A leucine stands out from a helix of the target, a DUF1659 domain-containing protein from Tissierellales, and a 122-residue nanobody cups it between framework and CDR3 side chains. All structures and binding outcomes described here are computed predictions, with no measured affinities behind them.

Target sequence: MSLKEYKYESKMKLEFDGGMDGDKQITKFKTYGNIKPDTDNEKFYQVAGSISALQSLPLLKVKRIEEIELEEE

Starting nanobody: DVQLVESGGGLVQPGGSLRLSCAASGFTDSIVLMGWFRQAPGKEREFIGAIDLDGTMIFYAVSEKGRFTISRDNSKNTLYLQMNSLRPEDTAVYYCAAAATDPRTGRLLGYWGQGTLVTVSS

Folding the sequences together gives this model.
């Protein structure tokens, strides 16, 4: 039996080092959407680094969020 | 160095459209990403969207609902923001930004224009 996939636009979730609040590490998150689903992960990661340059915060994590709808053919 | 100059801002009525331009000059071959931000009075600077060097990855803030479109004319190193169905809430200074590789160090650096004011008022 075959399944049909409908791949929706991806989101990029970036985690940044926000510095210290006293002795507590602050983490800041930014999420970007409307990313074409066929973008490869190397390009995705490279773009994340470029956004980090605009934020002036060290980038800690890059996450790709996908929504895929499955339907029986 | 990379220099960015925005243009096309002005006064527009609600429901109207406006196209902003950003001309890049200097060491433009080092640019790997260009994007648009905006800042309304008393608010934090807000990401609108960006486009990468070869134009294959275009992305927007998750809150963006398709009224704004980013495009680029590679032959002229110009970034565009097409804004449609404008609302008073879109009143802000709009900034062009670029990430570019420093050829001496290999580090990515951020560059910003001075901004162009868009006022949406009935």
């Amino acid at each position: 039996m075959s399944l049909k996939e409908y791949k929706y636009e991806s989101k990029m979730k970036l985690e940044f080092d926000g510095g210290m609040d006293g002795d507590k590490q602050i983490t800041k998150f930014k999420t970007y959407g409307n990313i074409k689903p066929d973008t490869d992960n190397e390009k995705f990661y490279q773009v994340a680094g470029s956004i980090s340059a605009l934020q002036s915060l060290p980038l800690l994590k890059v996450k790709r969020i996908e929504e895929i709808e499955l339907e029986e053919e | 160095d990379v220099q960015l100059v925005e243009s096309g801002g002005g006064l527009v009525q609600p429901g109207g459209s406006l196209r902003l331009s950003c001309a890049a000059s200097g060491f433009t071959d080092s640019i790997v990403l260009m994007g648009w931000f905006r800042q309304a009075p008393g608010k934090e600077r807000e990401f609108i969207g960006a486009i990468d060097l070869d134009g294959t990855m275009i992305f927007y803030a998750v809150s963006e609902k398709g009224r704004f479109t980013i495009s680029r004319d590679n032959s002229k190193n110009t970034l565009y923001l097409q804004m449609n169905s404008l609302r008073p809430e879109d009143t802000a200074v709009y900034y062009c930004a670029a990430a570019a590789t420093d050829p001496r160090t290999g580090r990515l650096l951020g560059y910003w224009g001075q901004g162009t004011l868009v006022t949406v008022s009935s």

Numbering runs sequentially along each chain and follows no antibody scheme. The leucine is target Leu54, enclosed by binder Phe37, Ala97, Ala99 and Trp112. CDR2 covers a hydrophobic patch around target Ile35, Phe44 and Val47, while binder Asp52 and Asp54 form salt bridges with target Lys43. Every mutation is in the binder and is made on the best design so far.

The first mutant combines Val32Asn in CDR1 with Ile58Thr in CDR2. The valine only grazes target Ser50, and the isoleucine grazes target Asn34 and Ile35. If these mutations go ahead, the starting design is predicted to be outperformed as a binder, so both are kept. The new residues remain peripheral, but binder Phe47 now meets target Ile51 and binder Phe59 meets target Met12. The benefit may be indirect, and cannot be assigned to either mutation alone.

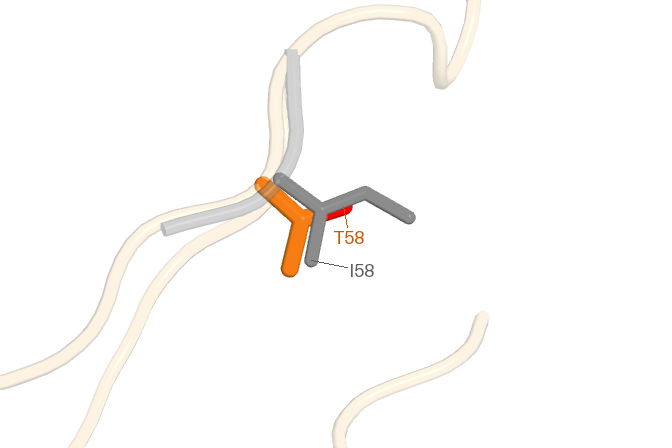
Ile58Thr, with the old side chain gray and the new one orange; target residues, blue in these close-ups, are here too distant to be drawn. In every panel, a dashed line is a polar contact in that particular model; the discussion ignores those that don't recur across predictions.

Met57Leu changes a CDR2 residue that lies against target Ile35, Thr39, Lys43, Phe44 and Val47. If the binder takes on this mutation, its engagement is expected to be impaired, and methionine stays. Leucine retains only Thr39 and Val47, and packing elsewhere on target Ile51 and Met12 is lost, although binder Gly110 gains a backbone hydrogen bond to target Ala53. The shorter, branched side chain probably cannot span the patch.

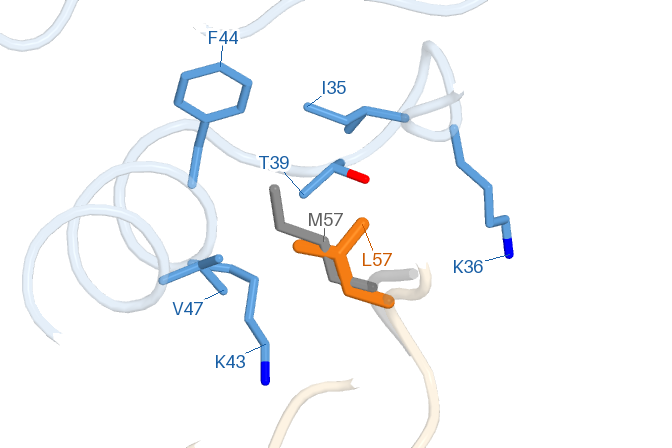
Met57Leu beside target Ile35, Lys36, Thr39, Lys43, Phe44 and Val47.

Leu33Phe enlarges a CDR1 side chain resting on target Ser50 and Ile51. Against the best design so far, predicted binding is far weaker, and leucine is retained. The ring additionally reaches target Val47 and Leu54, while binder Phe47 loses target Ile51. Its bulk may disturb the neighbouring packing despite the wider contact.

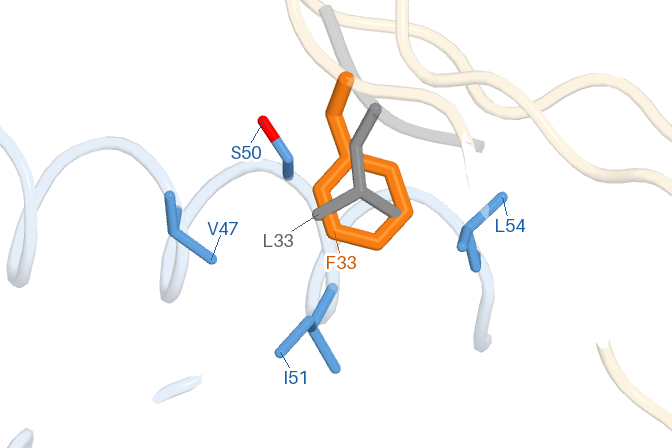
Leu33Phe with target Val47, Ser50, Ile51 and Leu54.

Ala99Val alters a CDR3 residue that at this stage touches only target Ser50. With this mutation, the best design so far is expected to be surpassed, and valine is carried forward. It touches target Ala53 and Leu54 as well as Ser50, suggesting that its added methyl groups fill a small space beside the helix.

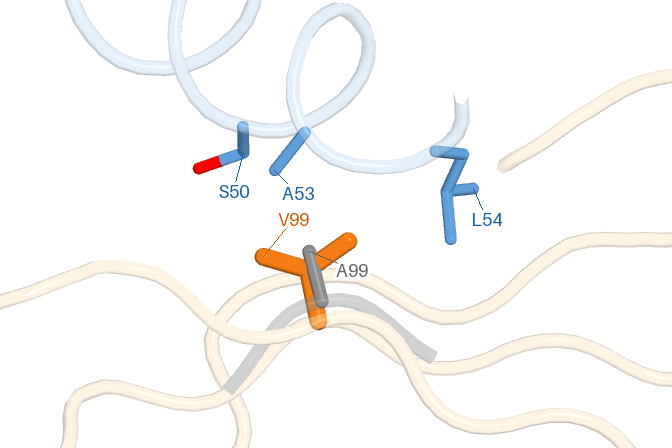
Ala99Val with target Ser50, Ala53 and Leu54.

The next mutant pairs Phe59Trp in CDR2 with Val99Leu. The phenylalanine covers target Met12, Tyr32, Ile35, Val47 and Ile51, and the valine covers target Ser50, Ala53 and Leu54. If the binder adopts both, its engagement is predicted to be severely impaired, and neither is kept. No reliable bound arrangement emerges. Crowding is plausible because both side chains grow, but there are no contacts to confirm it.

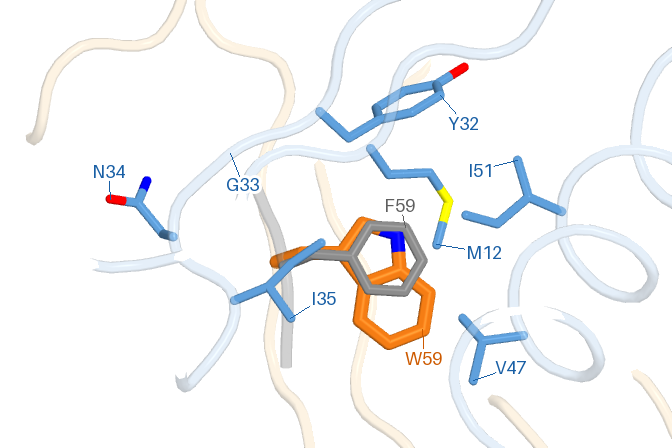
Phe59Trp among target Met12, Tyr32, Ile35, Val47 and Ile51.

Met57Phe and Phe59Met exchange two CDR2 side chains, the first lying across the patch around target Phe44 and the second reaching target Met12, Tyr32 and Ile51. Compared with the best design so far, modelled binding is stronger, and the pair is adopted. Each position touches the same target residues as before, so contacts alone do not explain the gain. A flat ring at 57 and a flexible chain at 59 may together fit that surface more closely.

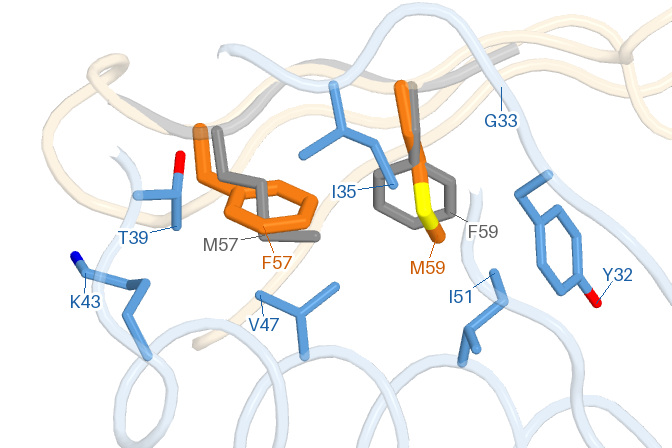
Met57Phe and Phe59Met with target Tyr32, Ile35, Thr39, Lys43, Val47 and Ile51.

Val99Tyr puts a phenol ring where valine meets target Ser50, Ala53 and Leu54. If it goes ahead, the best design so far is predicted to remain much the better binder. Tyrosine trades Ala53 for target Ile51, and binder Ala97 loses target Leu54. The ring seems too large to share this stretch of helix with its neighbours.

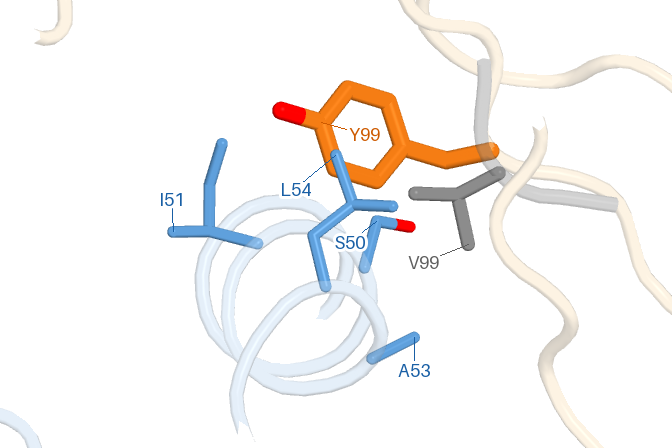
Val99Tyr with target Ser50, Ile51, Ala53 and Leu54.

Phe57Val comes with Thr58Gly. The ring spans target Ile35, Thr39, Lys43, Phe44 and Val47, whereas the threonine just brushes target Asn34 and Ile35. With both mutations, engagement is expected to suffer greatly, and the mutant is set aside. Valine misses Ile35 and Phe44, glycine stays marginal, and binder Met59 loses target Met12 and Ile51. Shorter reach and a looser backbone could both contribute.

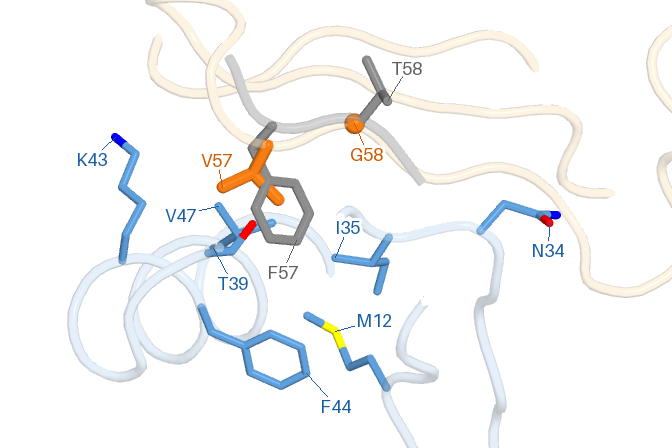
Phe57Val and Thr58Gly with target Met12, Asn34, Ile35, Thr39, Lys43, Phe44 and Val47.

Ala97Trp and Gly110Asp replace small CDR3 residues: the alanine rests on target Leu54, and the glycine skims target Ala53 and Leu54. Relative to the best design so far, computed binding is far weaker, and both are dropped. The nanobody shifts, with tryptophan on target Val47 and Ser50 and aspartate hydrogen-bonded to Ser50, while packing elsewhere on target Ile35 and Ile51 is lost. There is probably too little room around Leu54 for this pair.

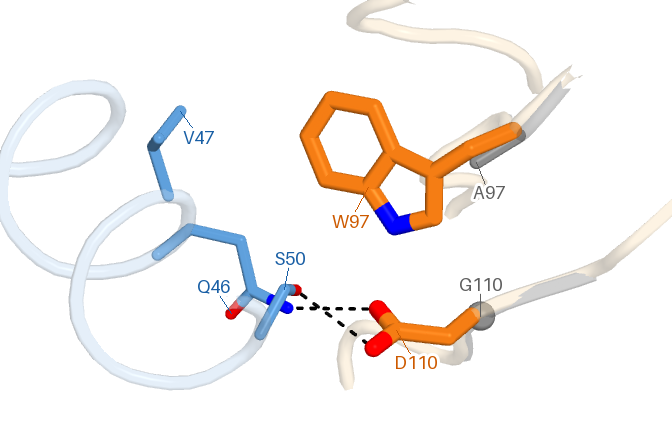
Ala97Trp and Gly110Asp near target Gln46, Val47 and Ser50, with the old binder laid onto the new pose.

Phe57Ile and Met59Phe alter the two residues that share target Ile35 and Val47. If they go ahead, the best design so far is expected to stay well ahead as a binder. Isoleucine loses target Ile35 and Phe44, and position 59 loses target Met12. Since Phe59 serves in earlier leading designs, the short reach of isoleucine is the likelier cause.

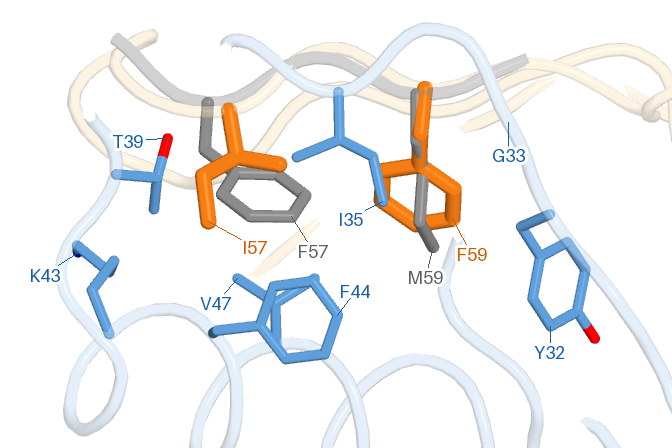
Phe57Ile and Met59Phe with target Tyr32, Ile35, Thr39, Lys43, Phe44 and Val47.

Asp54Arg reverses a CDR2 charge paired with target Lys43, and the accompanying Met59Tyr replaces the chain lying among target Met12, Tyr32 and Ile51. If the binder takes on both, its engagement is predicted to be badly impaired, so neither is retained. The mutant cannot be placed on the target with confidence. Repulsion from the lysine and burial of a hydroxyl are possible causes that cannot be separated here.

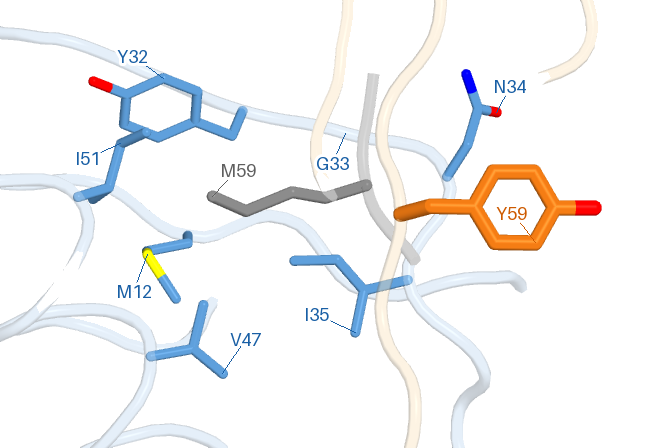
Met59Tyr, laid onto the earlier design's pose, with target Met12, Tyr32, Ile35, Val47 and Ile51.

Leu33Trp and Phe57Ile change the leucine on target Ser50 and Ile51 and the ring over the target's Phe44 patch. Against the best design so far, modelled binding is much weaker, and the mutant is discarded. Tryptophan adds target Leu54, and binder Glu44 gains a salt bridge with target Lys30, but isoleucine again misses target Ile35 and Phe44. Excess bulk at 33 may compound poor coverage at 57.

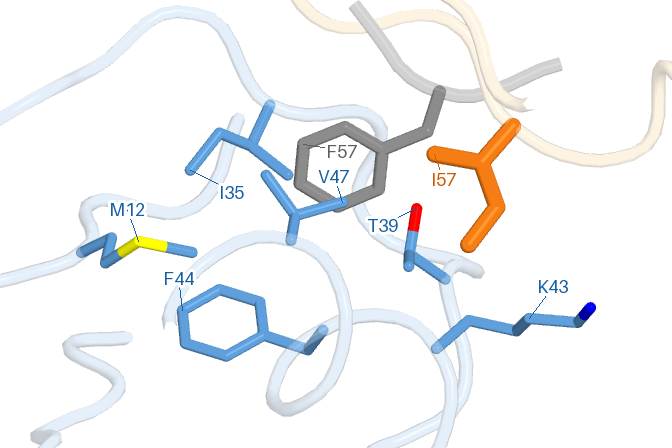
Phe57Ile with target Met12, Ile35, Thr39, Lys43, Phe44 and Val47.

Val99Ala restores alanine where valine touches target Ser50, Ala53 and Leu54. If it goes ahead, the best design so far is predicted to be roughly matched, and valine stays. Alanine touches only Ser50. The earlier advantage of valine therefore appears modest, or dependent on the residues at 57 and 59.

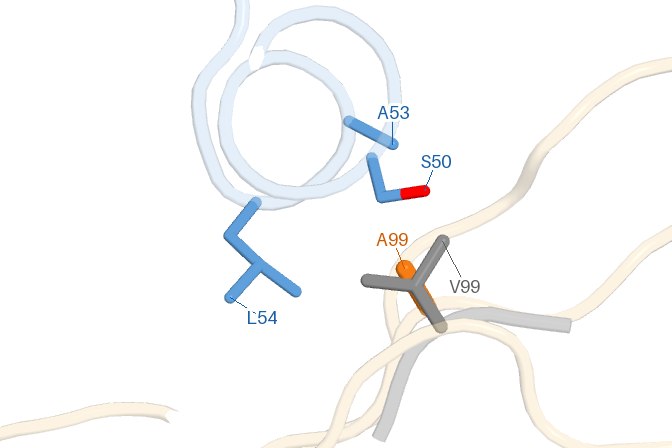
Val99Ala with target Ser50, Ala53 and Leu54.

Asn32Lys joins Val99Tyr in the next mutant. The asparagine lightly touches target Ser50, next to the valine's seat on that serine, Ala53 and Leu54. With both changes, engagement is expected to be sharply reduced, and neither is adopted. Lysine finds no steady partner, tyrosine again reaches target Ile51, and binder Leu33 and Ala97 lose target Ile51 and Leu54 respectively. Tyrosine alone fares similarly, so it could account for the result.

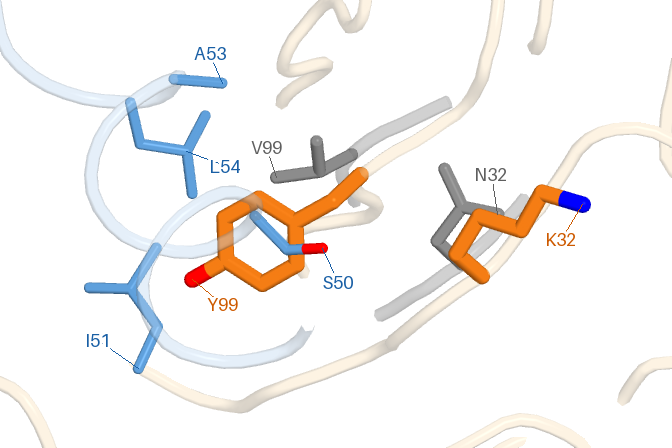
Asn32Lys and Val99Tyr with target Ser50, Ile51, Ala53 and Leu54.

Leu33Tyr replaces the leucine lying on target Ser50 and Ile51. Beside the best design so far, predicted binding is far weaker, and leucine remains. Tyrosine exchanges Ile51 for target Val47, and binder Phe57 loses target Phe44. As with the other aromatics at 33, the ring probably unsettles adjacent packing.

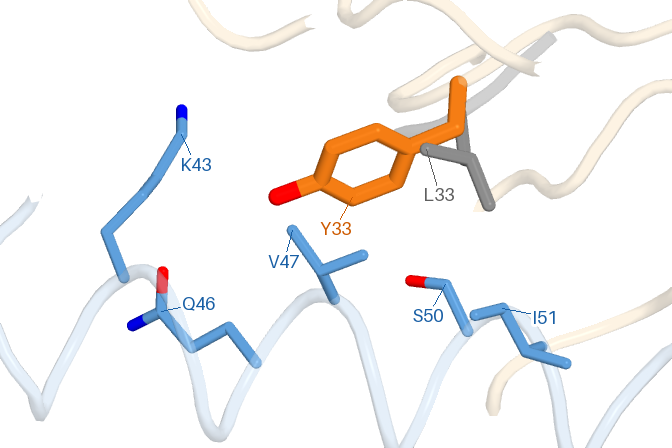
Leu33Tyr with target Lys43, Gln46, Val47, Ser50 and Ile51.

Leu108Tyr alters a CDR3 residue now in glancing contact with target Gly49, Ser50 and Ala53. This mutant is expected to bind about as well as the best design so far, and it is not carried forward. Tyrosine settles on Gly49 and Ser50, and binder Asn32 gains a hydrogen bond to that serine. These contacts may add little because they lie at the rim, where water competes.

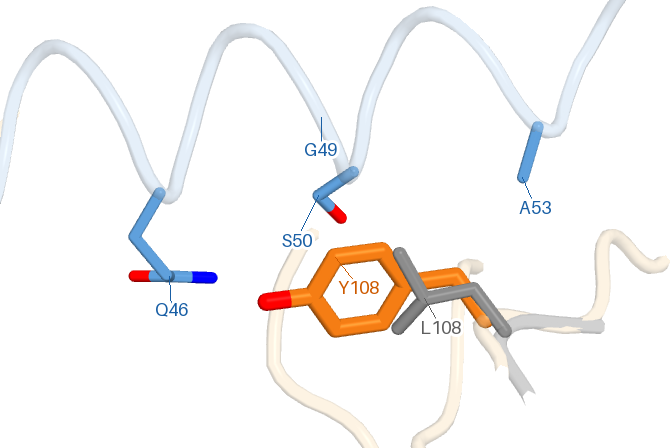
Leu108Tyr with target Gln46, Gly49, Ser50 and Ala53.

Val99Gln introduces an amide where valine lies against target Ser50, Ala53 and Leu54. If the binder takes it on, its engagement is predicted to be impaired, and valine is kept. Glutamine hydrogen-bonds to Ser50 and retains Leu54 but gives up Ala53. The new bond may not repay the cost of stripping water from a flexible polar side chain.

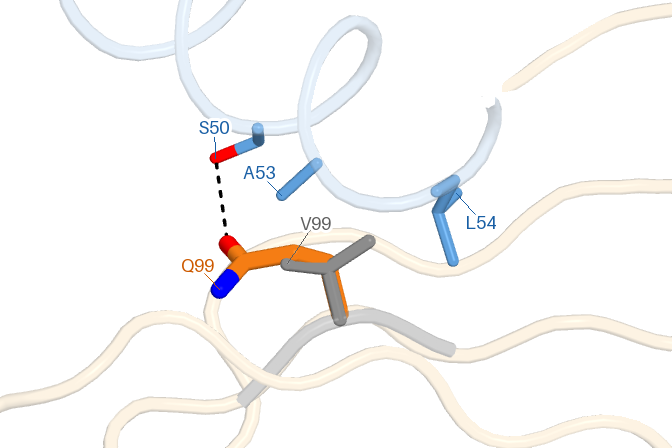
Val99Gln with target Ser50, Ala53 and Leu54.

The best design overall carries Val32Asn, Met57Phe, Ile58Thr, Phe59Met and Ala99Val. It is predicted to bind far better than the start, and its interface is modelled with confidence.

Final sequence: DVQLVESGGGLVQPGGSLRLSCAASGFTDSINLMGWFRQAPGKEREFIGAIDLDGTFTMYAVSEKGRFTISRDNSKNTLYLQMNSLRPEDTAVYYCAAVATDPRTGRLLGYWGQGTLVTVSS

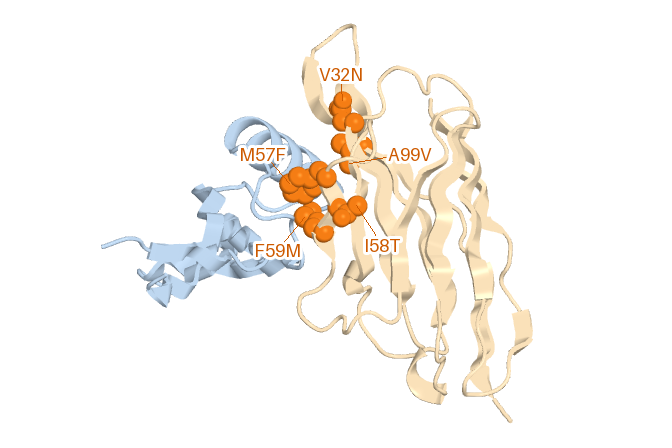
The final complex, with the target pale blue, the binder pale orange and the side chains that differ from the start as orange spheres.

The predictions favor a binder with hydrophobic side chains sized to each part of this site. Position 57 needs enough reach to cover target Ile35 and Phe44, and does best as phenylalanine paired with methionine at 59. Along the helix, compact residues are preferred: leucine at 33, valine or alanine at 99, and probably small residues at 97 and 110. Around this core, binder Phe37 and Trp112 hold target Leu54, binder Phe47 and Val62 meet target Tyr32, binder Tyr60 makes a backbone hydrogen bond to target Gly33, and binder Asp52 and Asp54 pair with target Lys43, though none of these is tested alone.

The predictions disfavor aromatics at 33, shorter branched chains at 57, and tyrosine or glutamine at 99. Tryptophan or tyrosine at 59, leucine at 99 and arginine at binder position 54 are also suspect, on the evidence of paired mutations only. Above all, they count against bulk that gains new contacts at the expense of a neighbour's packing.